# Substitutions in a minibinder against a pentapeptide repeat protein

The target is a pentapeptide repeat-containing protein from Bacillaceae.

Target sequence: MIKSDLKGSSFNGCIMDHTNFNSSDLSGVCFGNQIFRGTIFKHTGLKGTSFRNATFYNVSFKTDVKKAVFDGAKMDKLTYALLKGYKANLKNVTLI

Starting minibinder: SNSSERIQQLISEAKRRLQKQKEKVRKKARNNKKKSRKVKKILKKLDQQLEEAIDIVQENADSDDDDDDIEEFLRDVFDIIEEQMIQPERQIAR

Predicted structure:
Amino acid sequence: MIKSDLKGSSFNGCIMDHTNFNSSDLSGVCFGNQIFRGTIFKHTGLKGTSFRNATFYNVSFKTDVKKAVFDGAKMDKLTYALLKGYKANLKNVTLI
Amino acid sequence: SNSSERIQQLISEAKRRLQKQKEKVRKKARNNKKKSRKVKKILKKLDQQLEEAIDIVQENADSDDDDDDIEEFLRDVFDIIEEQMIQPERQIAR
């Protein structure tokens, strides 16, 4: 019997437009290469969460982002400014 | 203290100015229903990002953030938001 059929399934093309992760625990989750448009991370556990090479369009981070990984990410100016205000580690991020 | 009062005055002034800009942008789009709907969505998102910036300041108001300039951060964010409100057509297909 096949258990969950989501294992091995790709989140390729999982565009999380306007998704609100309010009060979710995404610690340790890998979202590499994902595209986020208008996504809201409000009170979201992001410790060790990886956004490597992800792309962000007008994304809101109303949560602690100090322990999340953004290396290689691309983001608009406003998303970048807000993440910088939250003291995220943004040393290898490209503005789009 | 005096710093907190100046930050609150900055926030209040920015909200007033941005509200006036929103009214101007809405009026310019009034004659086109597609444009008006896109403007409404853009302005709503910018309002959310404005509130996010204010929340950052309030959450970090414990005043041990000496390596940042809270006023400079707010002015930078407000300037970006105002710029995007002045030219929302750049975000709307012509």
């Amino acid at each position: 019997m096949i258990k969950s059929d989501l294992k091995g399934s790709s989140f390729n093309g999982c565009i999380m437009d306007h998704t609100n992760f309010n009060s979710s625990d995404l610690s340790g989750v890998c979202f590499g290469n994902q595209i986020f448009r208008g996504t809201i991370f409000k009170h979201t556990g992001l410790k060790g969460t990886s956004f490597r090479n992800a792309t962000f369009y007008n994304v809101s981070f109303k949560t602690d982002v100090k322990k999340a990984v953004f290396d290689g990410a691309k983001m608009d100016k406003l998303t970048y400014a807000l993440l910088k205000g939250y003291k995220a580690n943004l040393k290898n991020v490209t503005l789009i | 203290s005096n710093s907190s009062e100046r930050i609150q005055q900055l926030i209040s002034e920015a909200k007033r100015r941005l509200q006036k800009q929103k009214e101007k942008v809405r009026k310019k789009a009034r004659n086109n229903k597609k444009k008006s709907r896109k403007v409404k969505k853009i302005l709503k998102k910018l309002d959310q990002q404005l509130e996010e910036a204010i929340d950052i300041v309030q959450e970090n108001a414990d005043s041990d953030d000496d390596d940042d300039d809270i006023e400079e951060f707010l002015r930078d964010v407000f300037d970006i938001i105002e710029e995007q409100m002045i030219q929302p057509e750049r975000q709307i297909a012509r």

All structures and outcomes here are predicted by computer, and none has been tested experimentally.

## Design 1: isoleucine 80 to leucine

Ile80 sits in the binder's third helix. Its contacts are unknown, because the starting sequence cannot be placed reliably on the target.

The substitution brings a predicted gain, and this design becomes the parent sequence, the best so far and the basis for further changes. Leu80 rests against target Lys77 and Leu78. Leucine branches farther from the backbone than isoleucine, which may suit both the helix and this nonpolar contact.

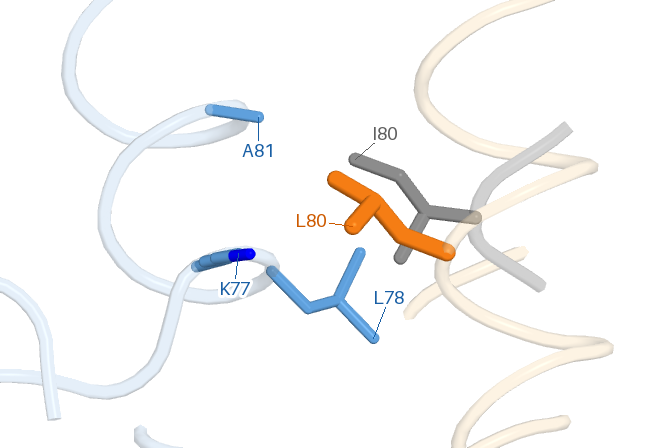
Isoleucine 80 to leucine, with the old side chain gray, the new one orange, and target Lys77, Leu78 and Ala81 blue. The close-ups each come from a single predicted structure, whose polar contacts are dashed; the text follows the consensus of the predictions, so the two can differ.

## Design 2: glutamine 48 to leucine, alanine 53 to lysine, asparagine 60 to leucine, isoleucine 81 to tyrosine

In the binder's second helix, Gln48 lies against target Ile40, while Ala53 and Asn60 graze target Leu82 and Gly85, respectively. Ile81, in the third helix, meets target Leu78.

The predicted loss is large, so the parent sequence stays. No reliable binding arrangement remains. Bulkier residues at 53 and 81 could crowd the target's leucines, but no single substitution can be blamed.

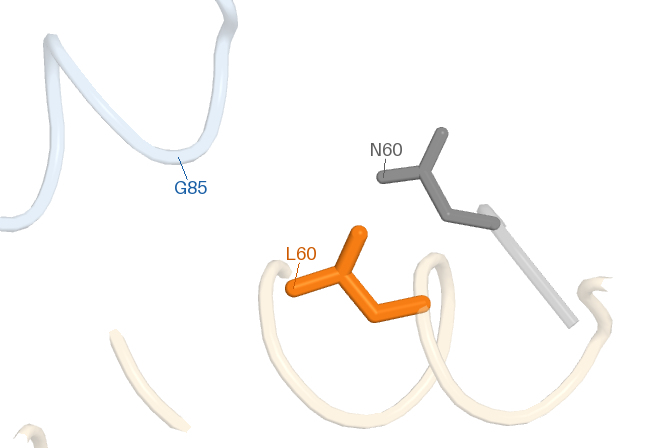
Asparagine 60 to leucine, overlaid on the parent's pose beside target Gly85.

## Design 3: lysine 45 to isoleucine, glutamate 52 to arginine, isoleucine 56 to lysine, glutamate 59 to valine

All four lie in the binder's second helix. Lys45 touches target His18 and Gly38, and Glu52 hydrogen-bonds to target Ser60 and touches Leu82. Ile56 covers target Leu82, Gly85 and Tyr86, while Glu59 has no lasting partner.

This set is dropped after a large predicted loss. The model no longer settles on a complex. Possible causes include the charge reversal at 52, near target Lys62, and the new charge on the nonpolar patch under position 56.

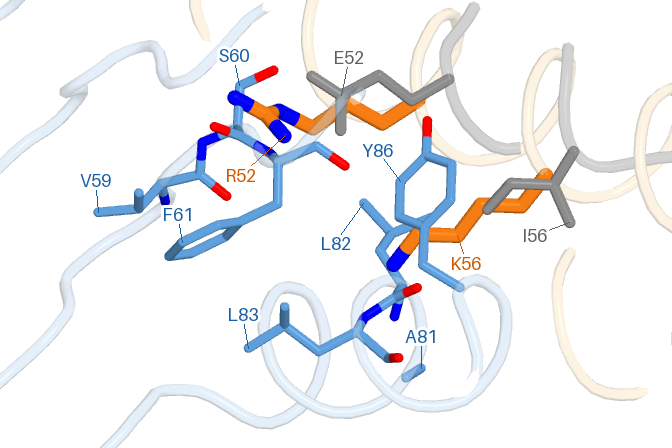
Glutamate 52 to arginine and isoleucine 56 to lysine, overlaid on the parent's pose near target Ser60, Leu82 and Tyr86.

## Design 4: lysine 41 to leucine

Lys41, in the binder's second helix, makes no consistent contact with the target.

The prediction is essentially unchanged, and lysine stays. Leu41 only brushes target His18, probably burying too little surface to matter.

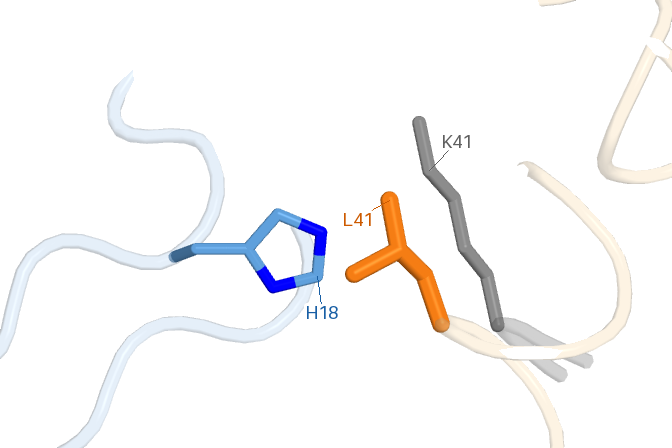
Lysine 41 to leucine beside target His18.

## Design 5: lysine 45 to aspartate, glutamate 52 to leucine, aspartate 55 to proline, aspartate 65 to glutamine

Binder Lys45 touches target His18 and Gly38, and binder Glu52 hydrogen-bonds to target Ser60. Asp55 in the same helix and Asp65 in a loop form salt bridges to target Lys62 and Lys87, respectively.

A large predicted loss rules out the combination, and the binder's placement becomes uncertain. Leucine's side chain cannot hydrogen-bond and proline tends to break helices, so either could contribute.

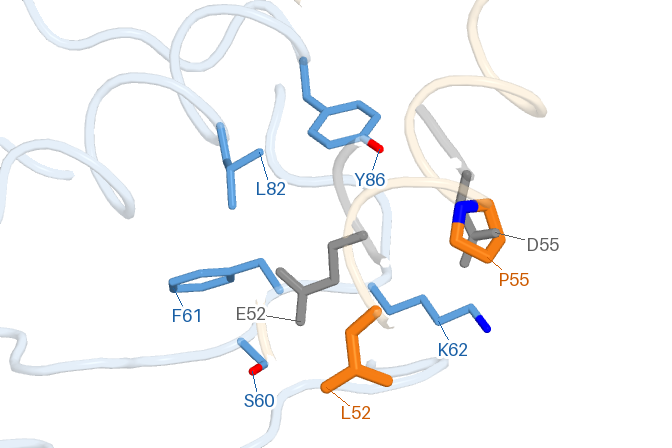
Glutamate 52 to leucine and aspartate 55 to proline, with target Ser60, Phe61, Lys62, Leu82 and Tyr86.

## Design 6: glutamine 84 to glutamate

From the binder's third helix, Gln84 hydrogen-bonds to target Asn58.

There is no clear predicted gain or loss, and glutamine is retained. Glu84 gives up the bond and sits near the like charge of target Asp76. Both look unfavorable, so the contacts do not explain this tolerance.

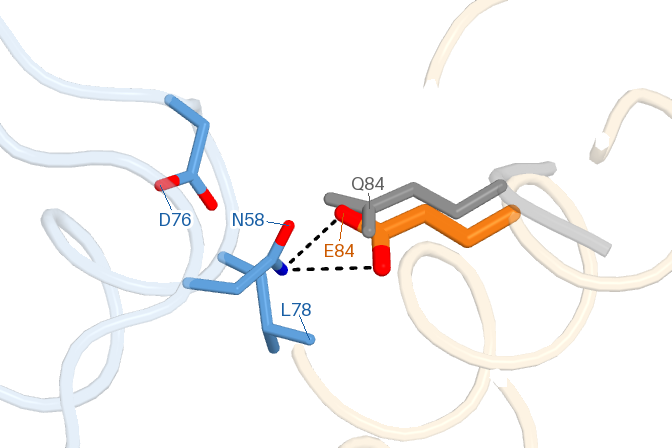
Glutamine 84 to glutamate near target Asn58, Asp76 and Leu78.

## Design 7: aspartate 65 to serine

The binder's loop residue Asp65 forms a salt bridge with target Lys87.

The design comes out level with the parent sequence, which is kept. Ser65 has no regular partner, suggesting that the bridge is worth little, as is common for charge pairs exposed to water.

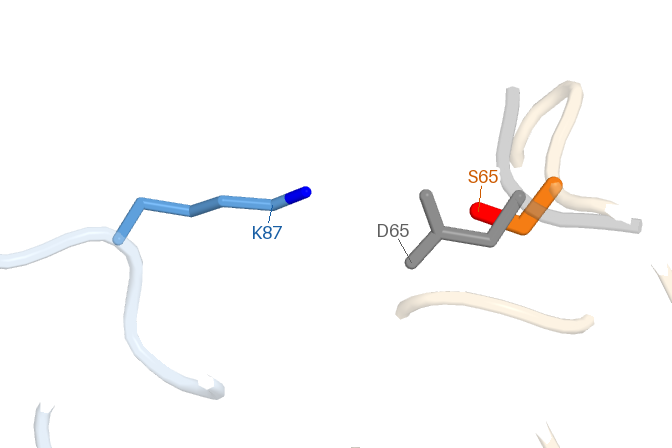
Aspartate 65 to serine beside target Lys87.

## Design 8: glutamate 52 to aspartate

Glu52, in the binder's second helix, lies against target Ser60 and Leu82 and hydrogen-bonds to the serine.

Shortening it produces a large predicted gain and a new parent sequence. Asp52 keeps those contacts, adds packing against target Lys62 and Tyr86, and hydrogen-bonds to the backbone of target Phe61. Its own backbone bonds to Tyr86. Nearby, binder Gln49 now meets target Val59, and binder Asp55 hydrogen-bonds to Tyr86.

Aspartate carries the same charge with one less methylene group. The shorter reach probably lets the helix sit closer to the target's strand, helping its neighbors engage as well.

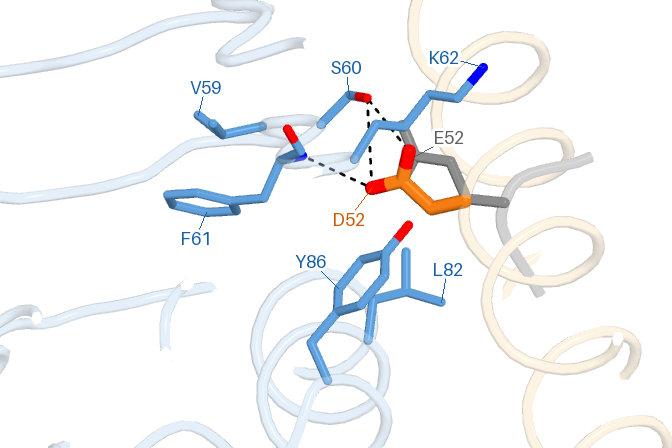
Glutamate 52 to aspartate among target Val59, Ser60, Phe61, Lys62, Leu82 and Tyr86.

## Design 9: leucine 10 to valine, lysine 45 to threonine, glutamine 48 to alanine, aspartate 76 to leucine

Binder Leu10 and Asp76, in the first and third helices, have no stable target contacts. In the second helix, Lys45 touches target His18, Gly38 and Asn58, and Gln48 touches target Ile40.

Together they give a predicted gain, and all four enter the parent sequence. Thr45 keeps target Gly38 and Asn58, Ala48 keeps target Ile40, Leu76 skims target Ala81, and Val10 makes no contact. Binder Lys41, Gln49 and Val77 pick up packing on target His18, Ser60 and Leu78, respectively, while binder Gln84 leaves Leu78. Smaller side chains at 45 and 48 may allow a snugger fit, though the credit belongs to the group.

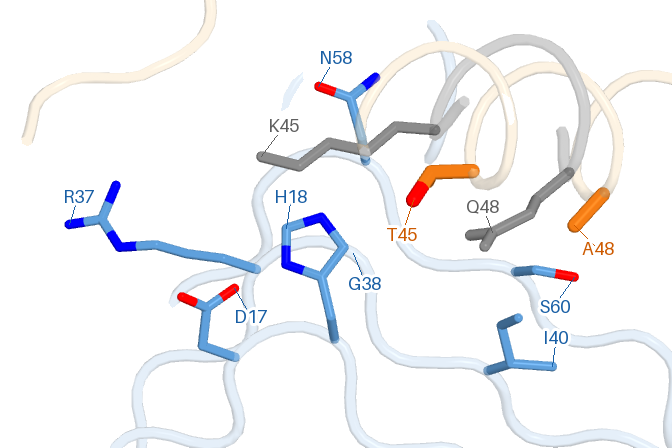
Lysine 45 to threonine and glutamine 48 to alanine near target His18, Gly38, Ile40 and Asn58.

## Design 10: glutamine 84 to glutamate

In the updated parent sequence, binder Gln84 still hydrogen-bonds to target Asn58.

The prediction hardly moves, so the substitution is not adopted. Glu84 again loses the bond and approaches target Asp76. The same result in two backgrounds suggests that this position contributes little.

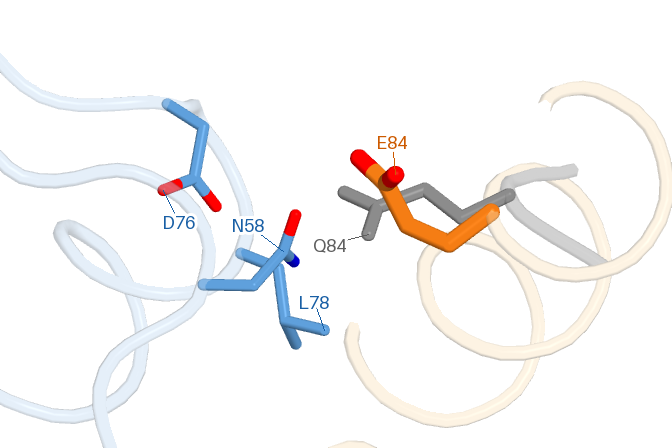
Glutamine 84 to glutamate with target Asn58, Asp76 and Leu78.

## Design 11: lysine 41 to leucine

Binder Lys41 now rests against target His18.

Leucine makes no appreciable predicted difference and is set aside. It also lies against His18, presumably offering much the same surface as lysine's hydrocarbon stem.

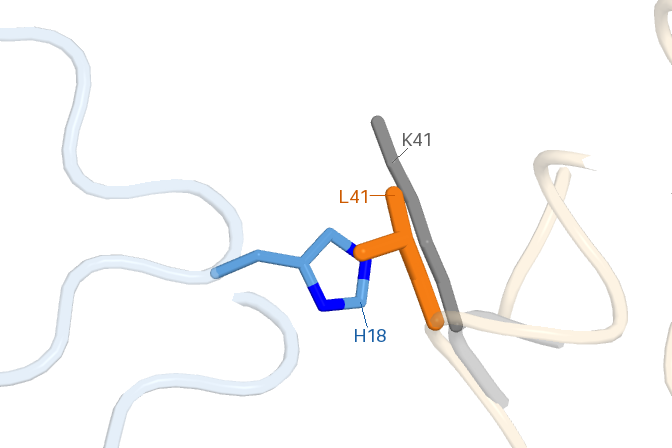
Lysine 41 to leucine next to target His18.

## Design 12: glutamate 13 to alanine

Glu13 belongs to the binder's first helix and has no persistent target contact.

The predicted outcome is neutral, leaving the parent sequence in place. Ala13 is likewise away from the interface. Binder Gln84 regains its packing on target Leu78, with no evident benefit.

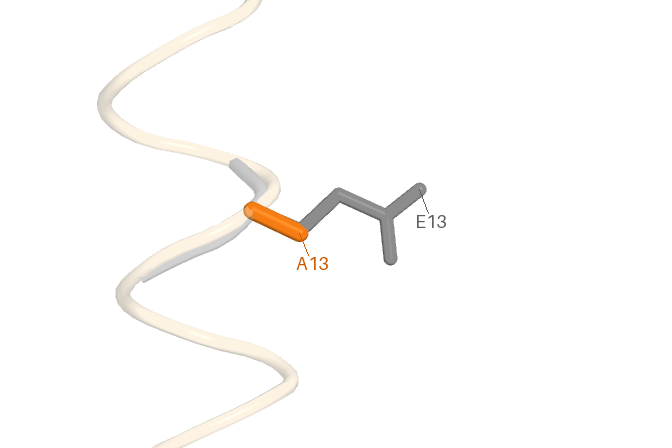
Glutamate 13 to alanine, with no target residue close enough to draw.

## Design 13: threonine 45 to glutamine, aspartate 55 to glutamate, isoleucine 56 to valine, alanine 93 to glutamate

Binder Thr45 touches target Gly38 and Asn58. Asp55 meets target Lys62 and hydrogen-bonds to Tyr86, while Ile56 covers target Leu82, Gly85 and Tyr86. Ala93, in the binder's tail, has no partner.

Mild as most of these look, the predicted loss is large and they are discarded. Gln45 adds a hydrogen bond to target His18, Glu55 forms a salt bridge with target Lys62, and Glu93 grazes target Arg37. However, Glu55 loses the bond to Tyr86 and Val56 no longer reaches Leu82. Binder Gln49 and Asp52 also lose packing on target Ser60 and Tyr86, respectively. The new polar contacts apparently cannot compensate for a looser center.

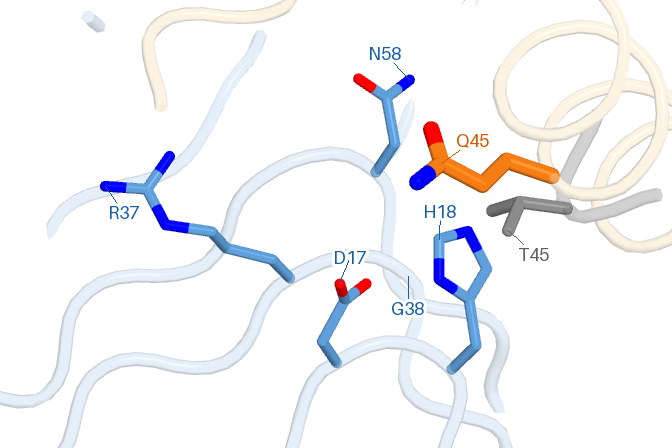
Threonine 45 to glutamine near target His18, Gly38 and Asn58.

## Design 14: aspartate 52 to glutamine

Binder Asp52 hydrogen-bonds to target Ser60, Tyr86 and the Phe61 backbone, and also lies against target Lys62 and Leu82.

Glutamine incurs a predicted loss, so aspartate remains. Gln52 preserves the bonds to Ser60 and Phe61, but loses the Lys62 contact and the backbone bond to Tyr86. Binder Thr45 leaves target Asn58, which binder Gln84 now packs against, and binder Gln49 loses a hydrogen bond to target Thr79. Extra length may matter as much as lost charge, since glutamate also trails aspartate here.

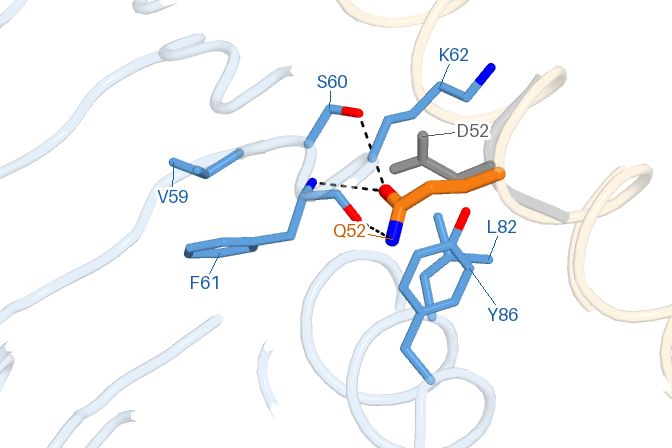
Aspartate 52 to glutamine among target Ser60, Phe61, Lys62, Leu82 and Tyr86.

## Design 15: aspartate 52 to tyrosine

Binder Asp52 links the target's Ser60–Lys62 strand with its helix residues Leu82 and Tyr86.

The result is a large predicted loss, and the parent sequence stands. Tyr52 lies against the strand but makes none of aspartate's hydrogen bonds and misses the helix. Binder Gln49 loses target Val59 and Thr79, while binder Asp55 trades its Tyr86 bond for a salt bridge to Lys62. The ring is probably too bulky for this site.

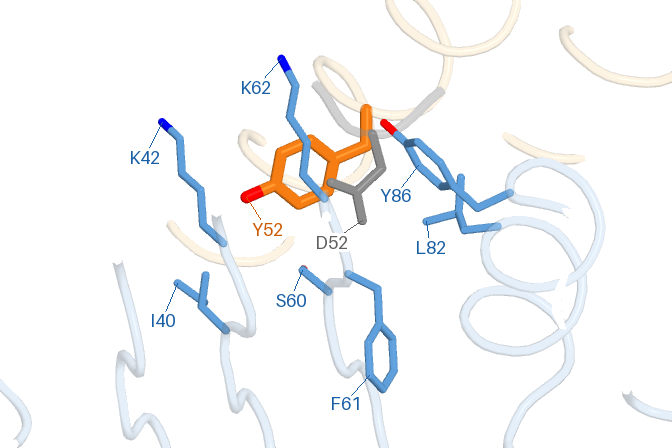
Aspartate 52 to tyrosine with target Ser60, Phe61, Lys62, Leu82 and Tyr86.

## Design 16: lysine 44 to threonine

Lys44 lies in the binder's second helix without engaging the target.

Neither a gain nor a loss is predicted, and lysine is kept. Thr44 finds no partner either, which likely explains the indifference.

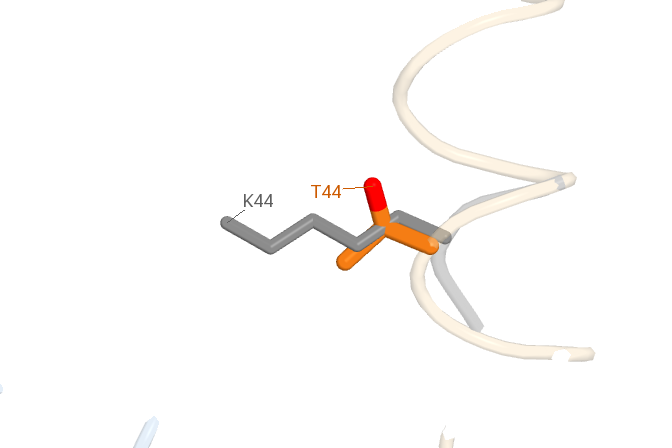
Lysine 44 to threonine, with no target residue near enough to show.

## Design 17: asparagine 60 to threonine, isoleucine 81 to methionine, glutamine 84 to arginine, isoleucine 92 to lysine

Binder Asn60 brushes target Gly85 and Lys87, Ile81 meets target Leu78, and Gln84 hydrogen-bonds to target Asn58. Ile92, in the tail, has no fixed contact.

The prediction matches the parent sequence closely, and none is carried forward. Met81 and Arg84 preserve their predecessors' roles, which may explain the tolerance. Thr60 loses contact, and Lys92 skims target Arg37 and Tyr57. Binder Gln49 loses its hydrogen bonds to target Asn58 and Thr79, so these may be dispensable.

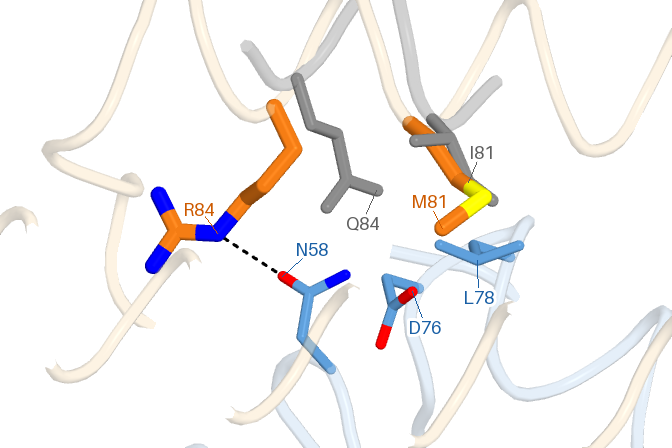
Glutamine 84 to arginine and isoleucine 81 to methionine near target Asn58, Asp76 and Leu78.

## Design 18: isoleucine 92 to histidine

Ile92 sits in the binder's tail, with no sustained hold on the target.

Histidine leaves the prediction about where it was and is not retained. It makes no lasting contact either. Binder Val77 slips off target Leu78 without apparent cost.

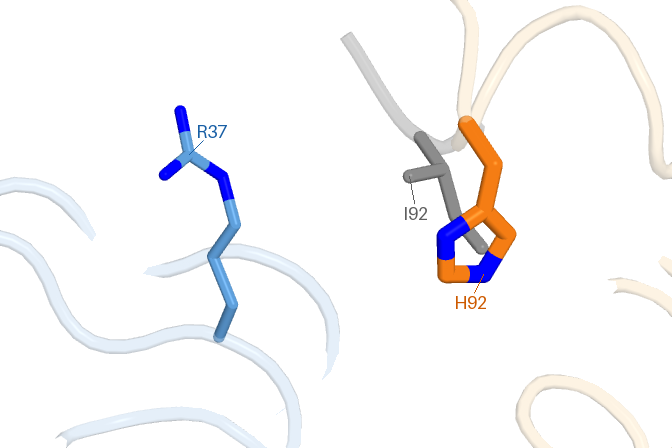
Isoleucine 92 to histidine near target Arg37.

## Design 19: lysine 41 to glutamine, alanine 48 to glutamine, aspartate 55 to lysine, isoleucine 56 to aspartate

Along the binder's second helix, Lys41 meets target His18 and Ala48 meets target Ile40. Asp55 engages target Lys62 and Tyr86, and Ile56 covers target Leu82, Gly85 and Tyr86.

These substitutions cause a large predicted loss and are dropped. Gln41 keeps His18, but Gln48 only grazes Ile40 and Ser60, Lys55 disengages, and Asp56 retains only Tyr86. Binder Gln49 and Asp52 lose packing on target Ser60, and binder Thr45 leaves target Gly38, although binder Gln84 gains a hydrogen bond to target Asp76. Repulsion from Lys62 and a charge on the nonpolar patch are plausible causes that this design cannot separate.

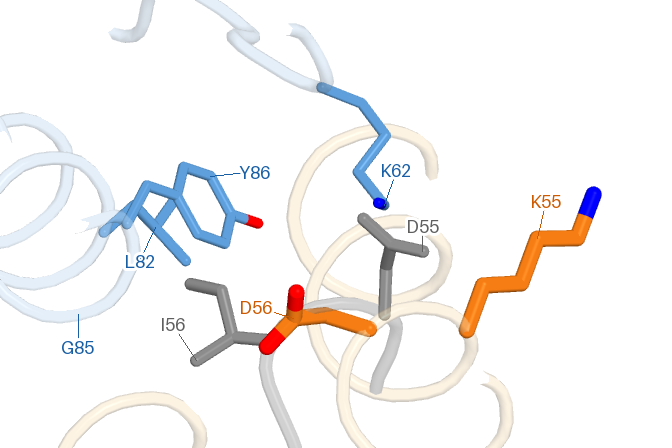
Isoleucine 56 to aspartate and aspartate 55 to lysine with target Lys62, Leu82, Gly85 and Tyr86.

## The best design and what the predictions favor

Design 9 is the best overall, with a confidently modelled interface and a large predicted gain over the start. It carries Val10, Thr45, Ala48, Asp52, Leu76 and Leu80.

Final sequence: SNSSERIQQVISEAKRRLQKQKEKVRKKARNNKKKSRKVKKILKTLDAQLEDAIDIVQENADSDDDDDDIEEFLRLVFDLIEEQMIQPERQIAR

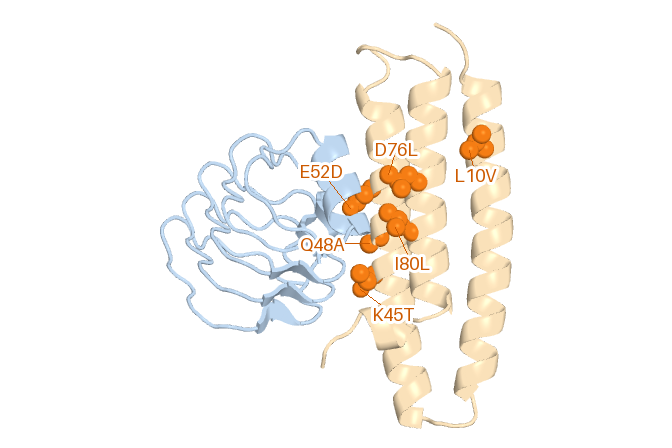
The final complex, with the target pale blue, the binder pale orange, and side chains that differ from the start as orange spheres.

The predictions most clearly favor a short, acidic side chain at binder position 52, hydrogen-bonded to target Ser60 and the Phe61 backbone. Aspartate outperforms glutamate, glutamine and tyrosine. Beside it, binder Gln49 spreads across target Asn58, Val59, Ser60, Leu78 and Leu82, though it is never varied.

The predictions also favor nonpolar side chains against the target's helix. Leucine at binder position 80 gives a predicted gain on its own, and binder Val77 and Ile81 join it around target Leu78. Combined substitutions offer weaker support for small residues at binder positions 45 and 48, aspartate at 55 beside target Tyr86, and isoleucine at 56 over target Leu82, Gly85 and Tyr86.

Binder positions 13, 41, 44, 65, 84 and 92 tolerate the substitutions tried, without predicted benefit. The models argue against bulk at 52 and, less directly, against proline or positive charge at 55 and any charge at 56. They also discourage adding salt bridges at the expense of close packing around target Ser60, Leu82 and Tyr86.